# Interface changes in a nanobody designed against 8-oxo-dGTP diphosphatase

The target was 8-oxo-dGTP diphosphatase from Salinivibrio.

Target sequence: MKPSKQSSPIRVVAGVAMYDKQVLVAQRQPDAQFISWWEFPGGKVELGETDQQALKREWLEEFGVEIQVGAPIIETEFDYGDKVIVLCSFWCEIIDGTLALNQHQAVYWSDPHRLDAGTFSAADRPLIDALRHRLESLPTSESAGVTDAIVSGA

Starting nanobody, numbered sequentially rather than by an antibody scheme: EVQLVESGGGVVQPGGSLRLSCAASGFNINDSFMEWVRQAPGKGPEWVSSIFSRINLILYADSVKGRFTISRDNSKNTLYLQMNSLRPEDTALYYCARGKGNYVVPGEINADYSSQGTLVTVSS

Predicted starting complex, target first:
């Protein structure tokens, strides 16, 4: 009989797809309390899977795409009191398919420095910090273009 | 100066096909997500589809999945909507729009500039 306190942590994987120094995040559909968190897409590692297999399966299920899983970014442990989660994040690249939102209500791509960490779960915040350290802020030319269009219209 | 000019509307029988075009100038369509929106007579605007190829994003409203295909031609800076298996309920003014910012929600229109629109009528 295994002691309940020695239950293995729940292993969760997340993928970070980057395009032009902008990272892809997605917002879960709201729960019954209308709370929606942004996340780096992924999910639980199932029995018999490697991290890479789980991440490929999750991205196929959630977005309908095939990914190539790259180097690990950071592994963090988060204690929710009644369970412990180990979040393992990886760079990834979409290599086939077109991105659909099967379980999310929105997508956003952004320079990590412009992400609002307060709109992510606490477990994701170390990943945001790691991305910020690894990436310089993007030039604001695309944002300036949109901002310039709005200002010029006045 | 941003401009979006659409074409390709017309009258078609149920089950028919039409291809809409939307030529963009003043910006590169590859640098923004682009949308098709429609407005049926007497109804509010309805989001149809979004594309942002740089992140392999293509999304469709449930009402058009499997029948409509959004695409683009970078060399012509032009957005397309191929509409197949058309139904009377697809009758609407169709317009293209440039997406606002880096944010897409299926079912919501998020655009900072749109075209005038081209009428599609599906009737026998």
């Amino acid at each position: 009989m295994k002691p309940s306190k020695q239950s293995s942590p729940i292993r969760v994987v997340a993928g970070v797809a980057m395009y032009d120094k902008q990272v892809l995040v997605a917002q879960r559909q709201p729960d019954a309390q209308f709370i929606s968190w942004w996340e780096f897409p992924g999910g639980k590692v199932e029995l018999g899977e490697t991290d890479q297999q789980a991440l490929k399966r999750e991205w196929l299920e959630e977005f309908g795409v095939e990914i190539q899983v790259g180097a690990p970014i950071i592994e963090t442990e988060f204690d929710y009191g009644d369970k412990v989660i180990v979040l393992c994040s990886f760079w990834c690249e979409i290599i086939d398919g077109t991105l659909a939102l099967n379980q999310h209500q929105a997508v956003y791509w952004s320079d990590p420095h412009r992400l609002d960490a307060g709109t992510f779960s606490a477990a994701d915040r170390p990943l945001i910090d790691a991305l910020r350290h690894r990436l310089e802020s993007l030039p604001t030319s695309e944002s300036a273009g949109v901002t310039d269009a709005i200002v010029s219209g006045a | 100066e941003v401009q979006l000019v659409e074409s390709g509307g017309g009258v078609v029988q149920p089950g028919g096909s039409l291809r809409l075009s939307c030529a963009a100038s003043g910006f590169n369509i590859n640098d923004s997500f682009m949308e098709w929106v429609r407005q049926a007579p007497g109804k509010g605007p309805e989001w149809v589809s979004s594309i942002f190829s740089r992140i392999n994003l293509i999304l469709y409203a449930d009402s058009v999945k499997g029948r409509f295909t959004i695409s683009r031609d970078n060399s012509k800076n032009t957005l397309y909507l191929q509409m197949n298996s058309l139904r009377p309920e697809d009758t609407a003014l169709y317009y293209c729009a440039r997406g606002k910012g880096n944010y897409v929600v299926p079912g919501e229109i998020n655009a900072d500039y749109s075209s005038q629109g081209t009428l599609v009528t599906v009737s026998s």

Every structure described here, and every gain, loss or tie in binding, was computed rather than measured.

Trial 1. Phe52Leu, Ile55Leu and Pro106Ile were tested together, and the result was a loss of predicted binding relative to the starting design. In the binder's CDR2 loop, Phe52 and Ile55 had rested against target Trp109, with Ile55 also reaching target Tyr19, while Pro106 had met target Leu101. The variant could not be placed reliably on the target, so keeping these positions hydrophobic was apparently not enough.

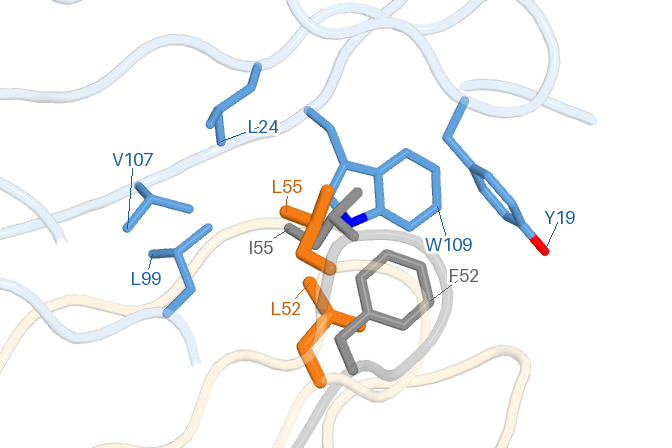
Ile55Leu and Phe52Leu, with old side chains in gray, new ones in orange, and target residues including Tyr19 and Trp109 in blue. Here and below, any dashes link polar atoms that lie close in one sampled model; the discussion ignores those that don't recur across predictions.

Trial 2. Leu57Ala gave a binder predicted to be looser than the starting design, still the current lead. Leu57, in CDR2, had lain against Val107 in a target strand, and no dependable bound structure emerged with alanine. The short side chain probably left that hydrophobic surface poorly covered.

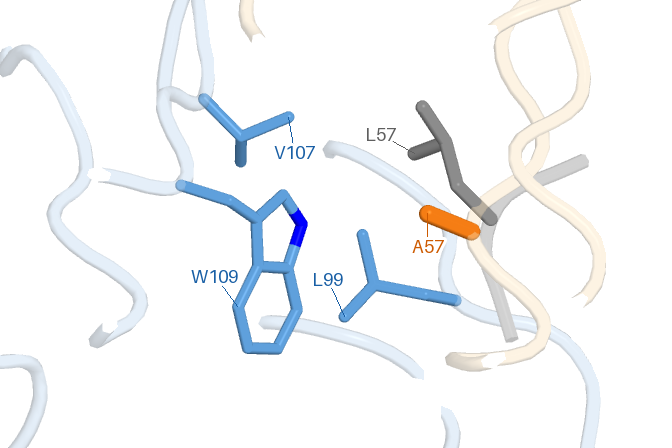
Leu57Ala beside target Leu99, Val107 and Trp109.

Trial 3. With Ile55Thr, Ile58Arg and Leu59Phe, the target was expected to be held more weakly than by the current lead. These CDR2 residues had contacted the target at Tyr19 and Trp109, at Thr98, and at Leu101, respectively. Polarity, charge and bulk arrived together, and the variant's placement was too uncertain to show which mattered.

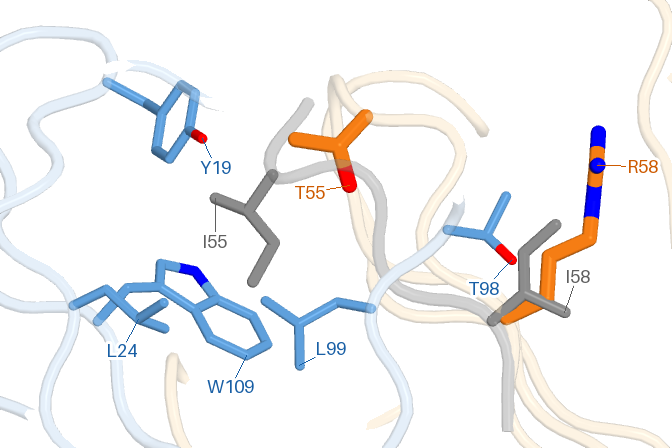
Ile55Thr and Ile58Arg laid onto the earlier pose, near target Tyr19, Thr98 and Trp109.

Trial 4. When Phe52Ile, Asn102Phe and Pro106Ser were applied, computed binding went down. Binder Asn102 had nestled against target Tyr108 and Trp109, hydrogen bonding to both the backbone and side chain of the tryptophan. A phenylalanine side chain cannot make such bonds, but the other changes also altered residues facing target Trp109 and Leu101. No credible complex emerged, and the cause stayed unresolved.

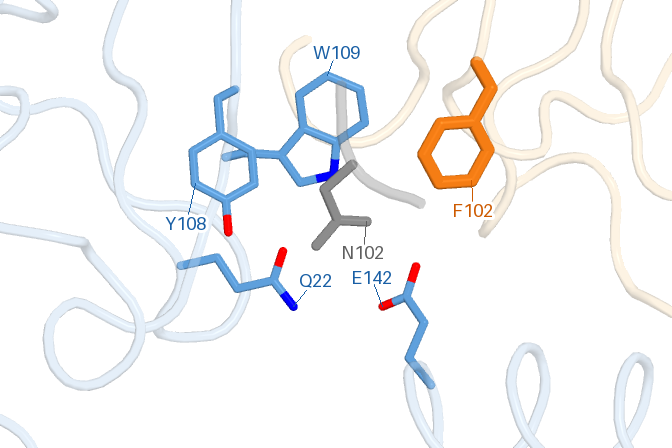
Asn102Phe laid onto the earlier pose, near target Gln22, Tyr108 and Trp109.

Trial 5. With Ile58Ala alone, the modelled interaction benefited greatly. Binder Ile58 had pressed against Thr98 in a target loop, whereas alanine only grazed target Thr98 and Leu99. Less contact was therefore preferred here, perhaps because a bulky, branched side chain hindered the fit of CDR2 against that loop. This variant became the current lead.

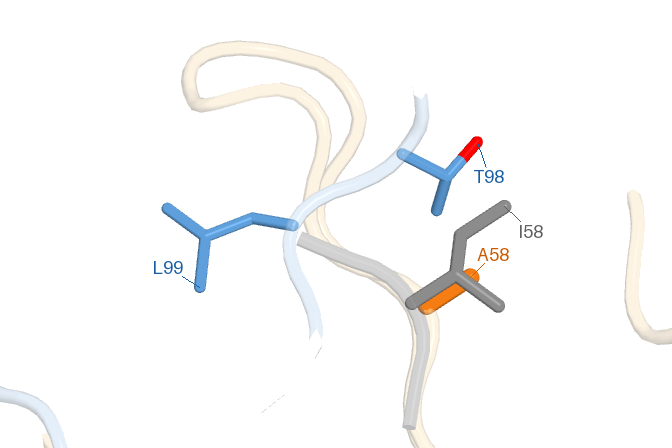
Ile58Ala beside target Thr98 and Leu99.

Trial 6. Ala58Ile, Asn102Gly and Val104Ala were predicted to leave the binder far less able to bind than the current lead. Besides reversing the previous change, they trimmed side chains that had lain against target Trp109. Binder Asn102 had also hydrogen bonded to target Gln22, and Val104 had paired its backbone with target Val107. The variant had no trustworthy pose to show what survived.

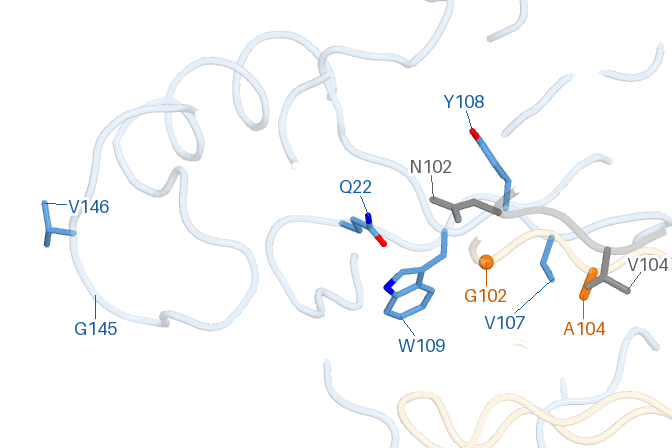
Asn102Gly and Val104Ala near target Gln22, Val107, Tyr108 and Trp109.

Trial 7. Lys100Ala was examined next, and the result was approximate parity with the current lead in predicted binding. Neither lysine nor alanine at binder position 100 made lasting contact with the target, which probably explains why losing the charge mattered so little. The change was not kept.

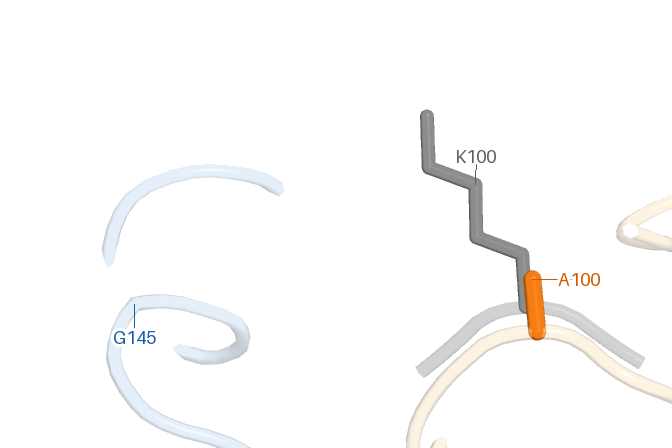
Lys100Ala with target Gly145.

Trial 8. Phe33Met, Gly101Thr and Tyr103Trp gave a binder predicted to be far looser than the current lead. Phe33, in CDR1, had leaned on target Trp109, but methionine found no steady partner. Binder position 101 went from brushing target Trp109 to brushing Val146 and Thr147, and Trp103 reached target Trp38 as well as Tyr108. The binder shifted, gaining contacts through Phe52 and Leu57 but losing others, including the backbone bond from Asn56 to target Leu99. The new contacts apparently did not compensate.

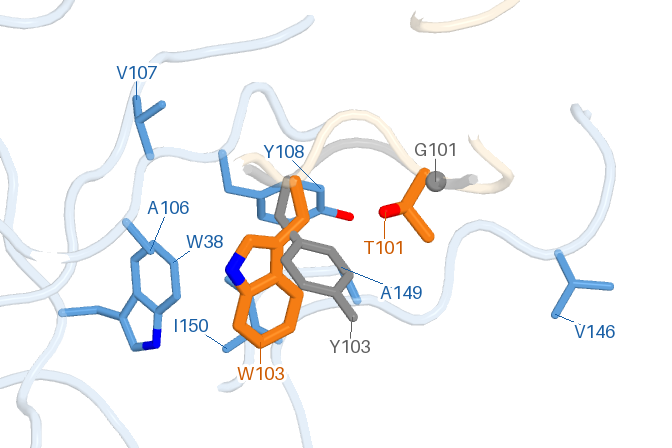
Tyr103Trp and Gly101Thr near target Trp38, Tyr108 and Val146.

Trial 9. With Phe52Val, Arg54Val and Pro106Leu, the target was expected to be held more tightly. Both new valines touched target Trp109, although the salt bridge from binder Arg54 to target Asp20 was gone. Leu106 kept the contact with target Leu101 and added packing and a backbone hydrogen bond with target Gln105. Unlike proline, leucine has a backbone NH to donate, a plausible advantage that this combination did not isolate. As the pose shifted, binder Leu57 reached target Leu101, while Asn56 lost target Ile94 and Asn102 lost target Gln22. All three changes joined Ala58 in the current lead.

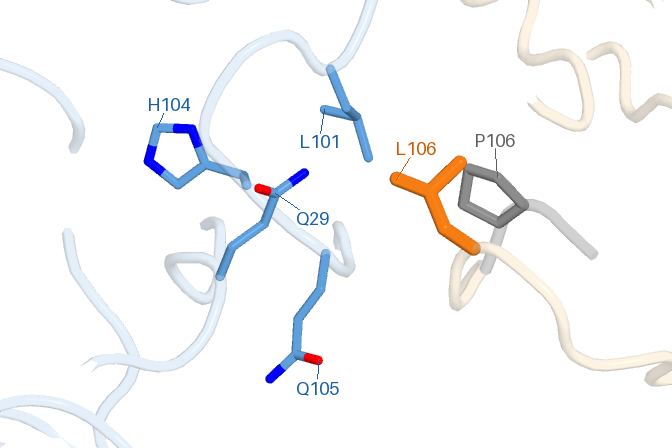
Pro106Leu beside target Leu101, His104 and Gln105.

Trial 10. When Leu57Asn, Asn102Arg and Glu108Arg were applied, computed binding fell steeply. Binder Leu57 had covered target Leu99 and Leu101, Asn102 had fitted against target Tyr108 and Trp109, and Glu108 had made no steady contact. A polar group on the hydrophobic patch or a long, charged side chain at 102 could have been responsible, but no reliable structure was available to check.

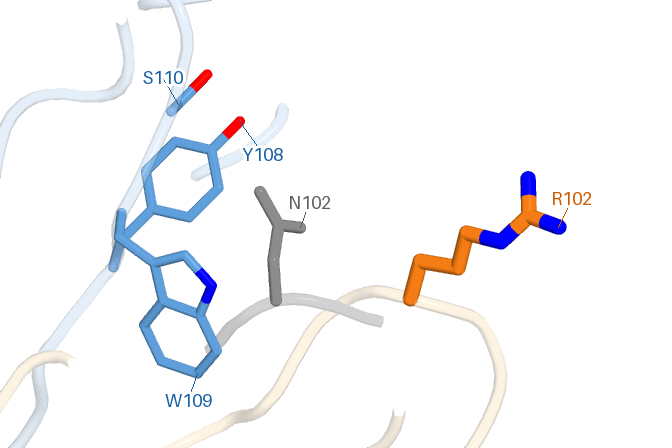
Asn102Arg laid onto the earlier pose, near target Tyr108, Trp109 and Ser110.

Trial 11. With Val52Phe, Val54Arg and Tyr103Val, the modelled interaction benefited. The first two changes restored starting residues: Phe52 sat against target Trp109, as valine had, while Arg54 left that ring and only skimmed target Tyr19 and Asp20. Binder Val103 kept tyrosine's contact with target Tyr108. In the shifted pose, Asn56 regained target Ile94 and Asn102 gained a hydrogen bond to the target's Trp109 side chain, although CDR2 lost bonds to the target backbone at Gly97 and Leu99, and Leu57 left target Leu101. No single change could take the credit. The variant became the current lead, retaining Ala58 and Leu106.

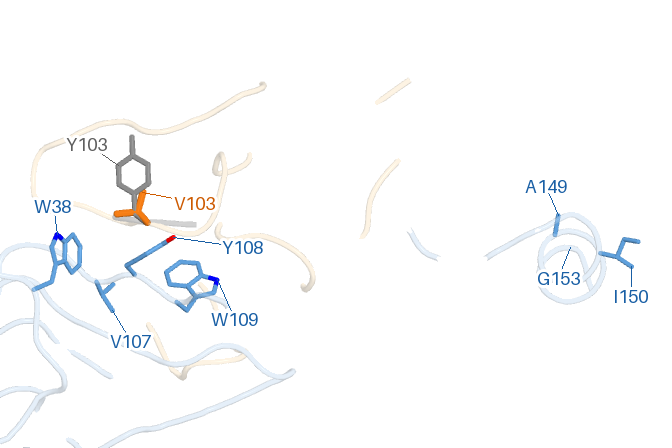
Tyr103Val near target Trp38, Tyr108 and Trp109.

Trial 12. Leu57Tyr, Val105Tyr and Leu106Ser were predicted to leave the binder much less able to bind. Binder Leu57 had contacted target Leu99 and Val107, Val105 had met target Ala106, and Leu106 had engaged target Leu101 and Gln105. The tyrosines may have crowded their sites, and serine offers little hydrophobic surface, but the variant's uncertain placement left both ideas untested.

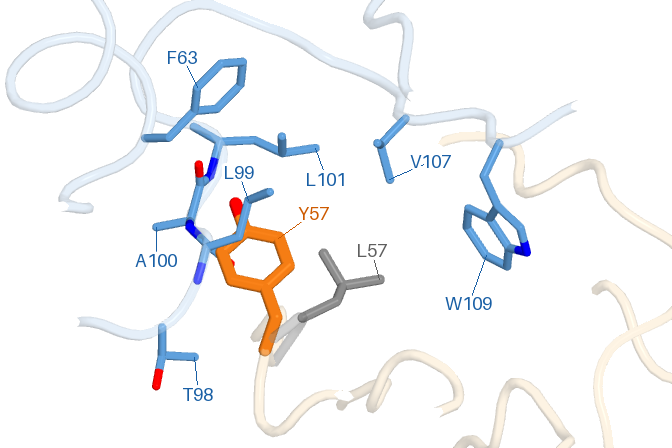
Leu57Tyr laid onto the earlier pose, near target Leu99, Leu101 and Val107.

Trial 13. Phe52Ile was tested alone, and the result was a large loss of predicted binding. Isoleucine still touched target Trp109, and the only contact lost was between binder Asn56 and target Ile94, so the contacts did not explain the size of the drop. An aromatic ring may fit the tryptophan better in this setting. It was not an absolute requirement, since Val52 had been part of an improved combination in trial 9.

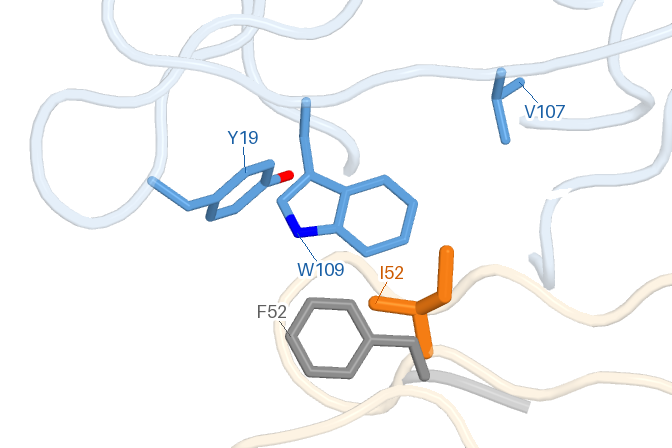
Phe52Ile beside target Tyr19, Val107 and Trp109.

Trial 14. With Ala58Ile, Asn102Gly and Val104Ala, now made on the current lead, the target was expected to be held far more weakly. Binder Gly102 and Ala104 kept their backbone bonds to target Trp109 and Val107, but the side-chain contacts at both positions vanished. Ile58 gained packing with target Thr98 and a backbone bond to target Leu99. The binder also moved, and Ile55 lost target Tyr19. Backbone pairing alone seemed insufficient, although the returning isoleucine may have shared the blame.

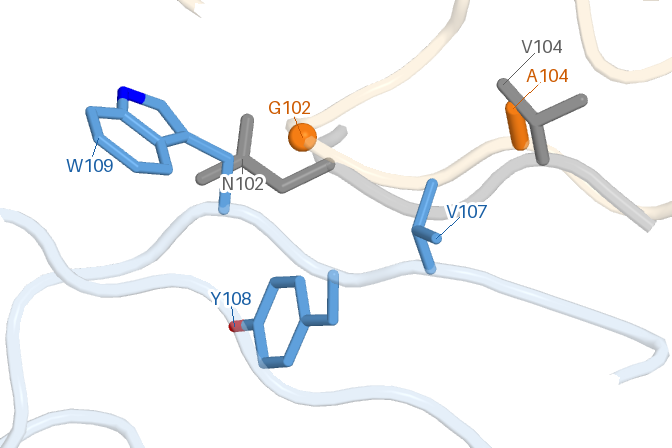
Asn102Gly and Val104Ala near target Val107, Tyr108 and Trp109, with the old binder laid onto the new pose.

Trial 15. When Val103Tyr, Val104Ala and Leu106Pro were applied, computed binding dropped sharply. These binder residues had run along the target strand from Gln105 to Trp109. Proline lacks leucine's backbone NH, and alanine has less reach toward target Trp109 than valine. Either could have hurt, but the variant gave no convincing bound arrangement.

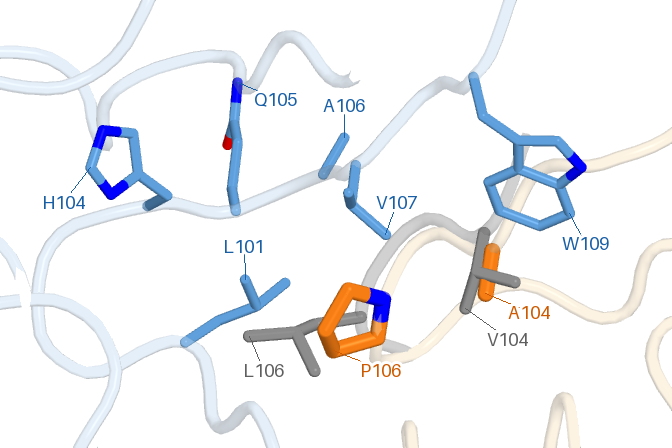
Leu106Pro and Val104Ala laid onto the earlier pose, near target Leu101, Gln105, Val107 and Trp109.

Trial 16. With Asn102Gly, Val103Tyr and Leu106Lys, the modelled interaction suffered greatly. Binder Gly102 retained only its backbone bond to target Trp109, while Tyr103 touched target Trp38 as well as Tyr108. Lys106 kept the backbone bond to target Gln105, lost the packing there, and added a bond to the backbone of target Leu101. Despite new hydrogen bonds from CDR2, binder Ile55, Asn56 and Val104 lost their packing with target Tyr19, Ile94 and Trp109, respectively. Those losses, with the missing asparagine side chain, probably outweighed the gains.

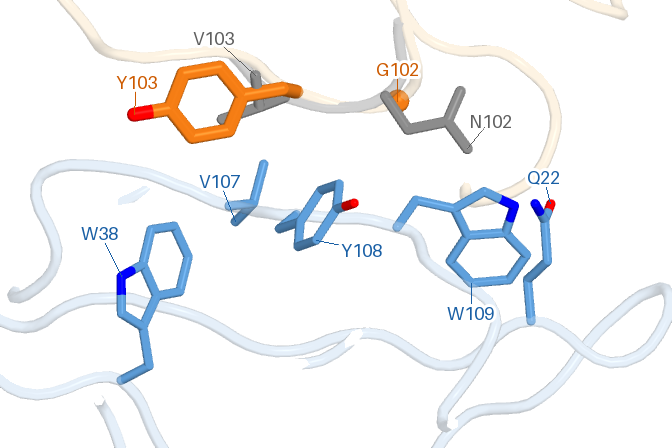
Asn102Gly and Val103Tyr near target Trp38, Tyr108 and Trp109.

The best design overall came from trial 11. It differed from the start by Ile58Ala, Tyr103Val and Pro106Leu, was predicted to bind far better, and had a confidently modelled interface.

Final sequence: EVQLVESGGGVVQPGGSLRLSCAASGFNINDSFMEWVRQAPGKGPEWVSSIFSRINLALYADSVKGRFTISRDNSKNTLYLQMNSLRPEDTALYYCARGKGNVVVLGEINADYSSQGTLVTVSS

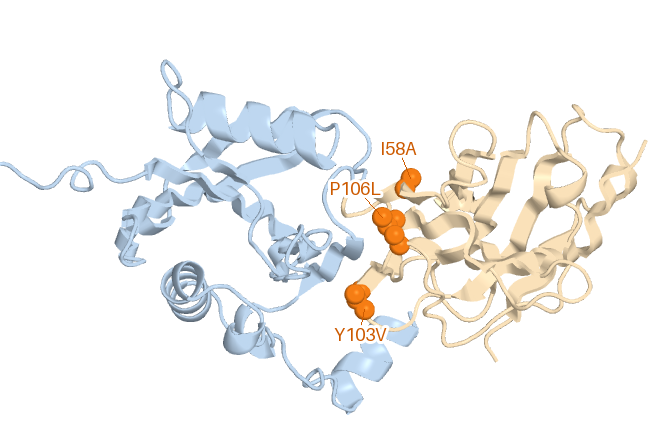
The whole final complex, with the target in pale blue, the binder in pale orange, and side chains that differ from the start as orange spheres.

The predictions favored a binder that surrounded target Trp109 and paired with the strand carrying it. Binder Phe33, Phe52, Ile55 and Val104 supplied hydrophobic surface around that tryptophan, with phenylalanine clearly preferred to isoleucine at 52. The backbones of binder Asn102, Val104 and Leu106 bonded to target Trp109, Val107 and Gln105. Along this stretch, the best design used a compact hydrogen-bonding side chain at 102, valines at 103 to 105, and a hydrophobic residue with a free backbone NH at 106, although these preferences all came from combined changes.

Against the target loop from Thr98 to Leu101, the predictions favored leucine at binder position 57 and a small side chain at 58, with Asn56 pairing with the target backbone and Leu59 adding hydrophobic contact. They weighed against shrinking Leu57 or restoring bulk at 58, and every combination that replaced Asn102 or trimmed Val104 fared worse. Binder Lys100 and the salt bridge to target Asp20 appeared dispensable, and extra hydrogen bonds elsewhere did not rescue variants that gave up side-chain contact with target Trp109.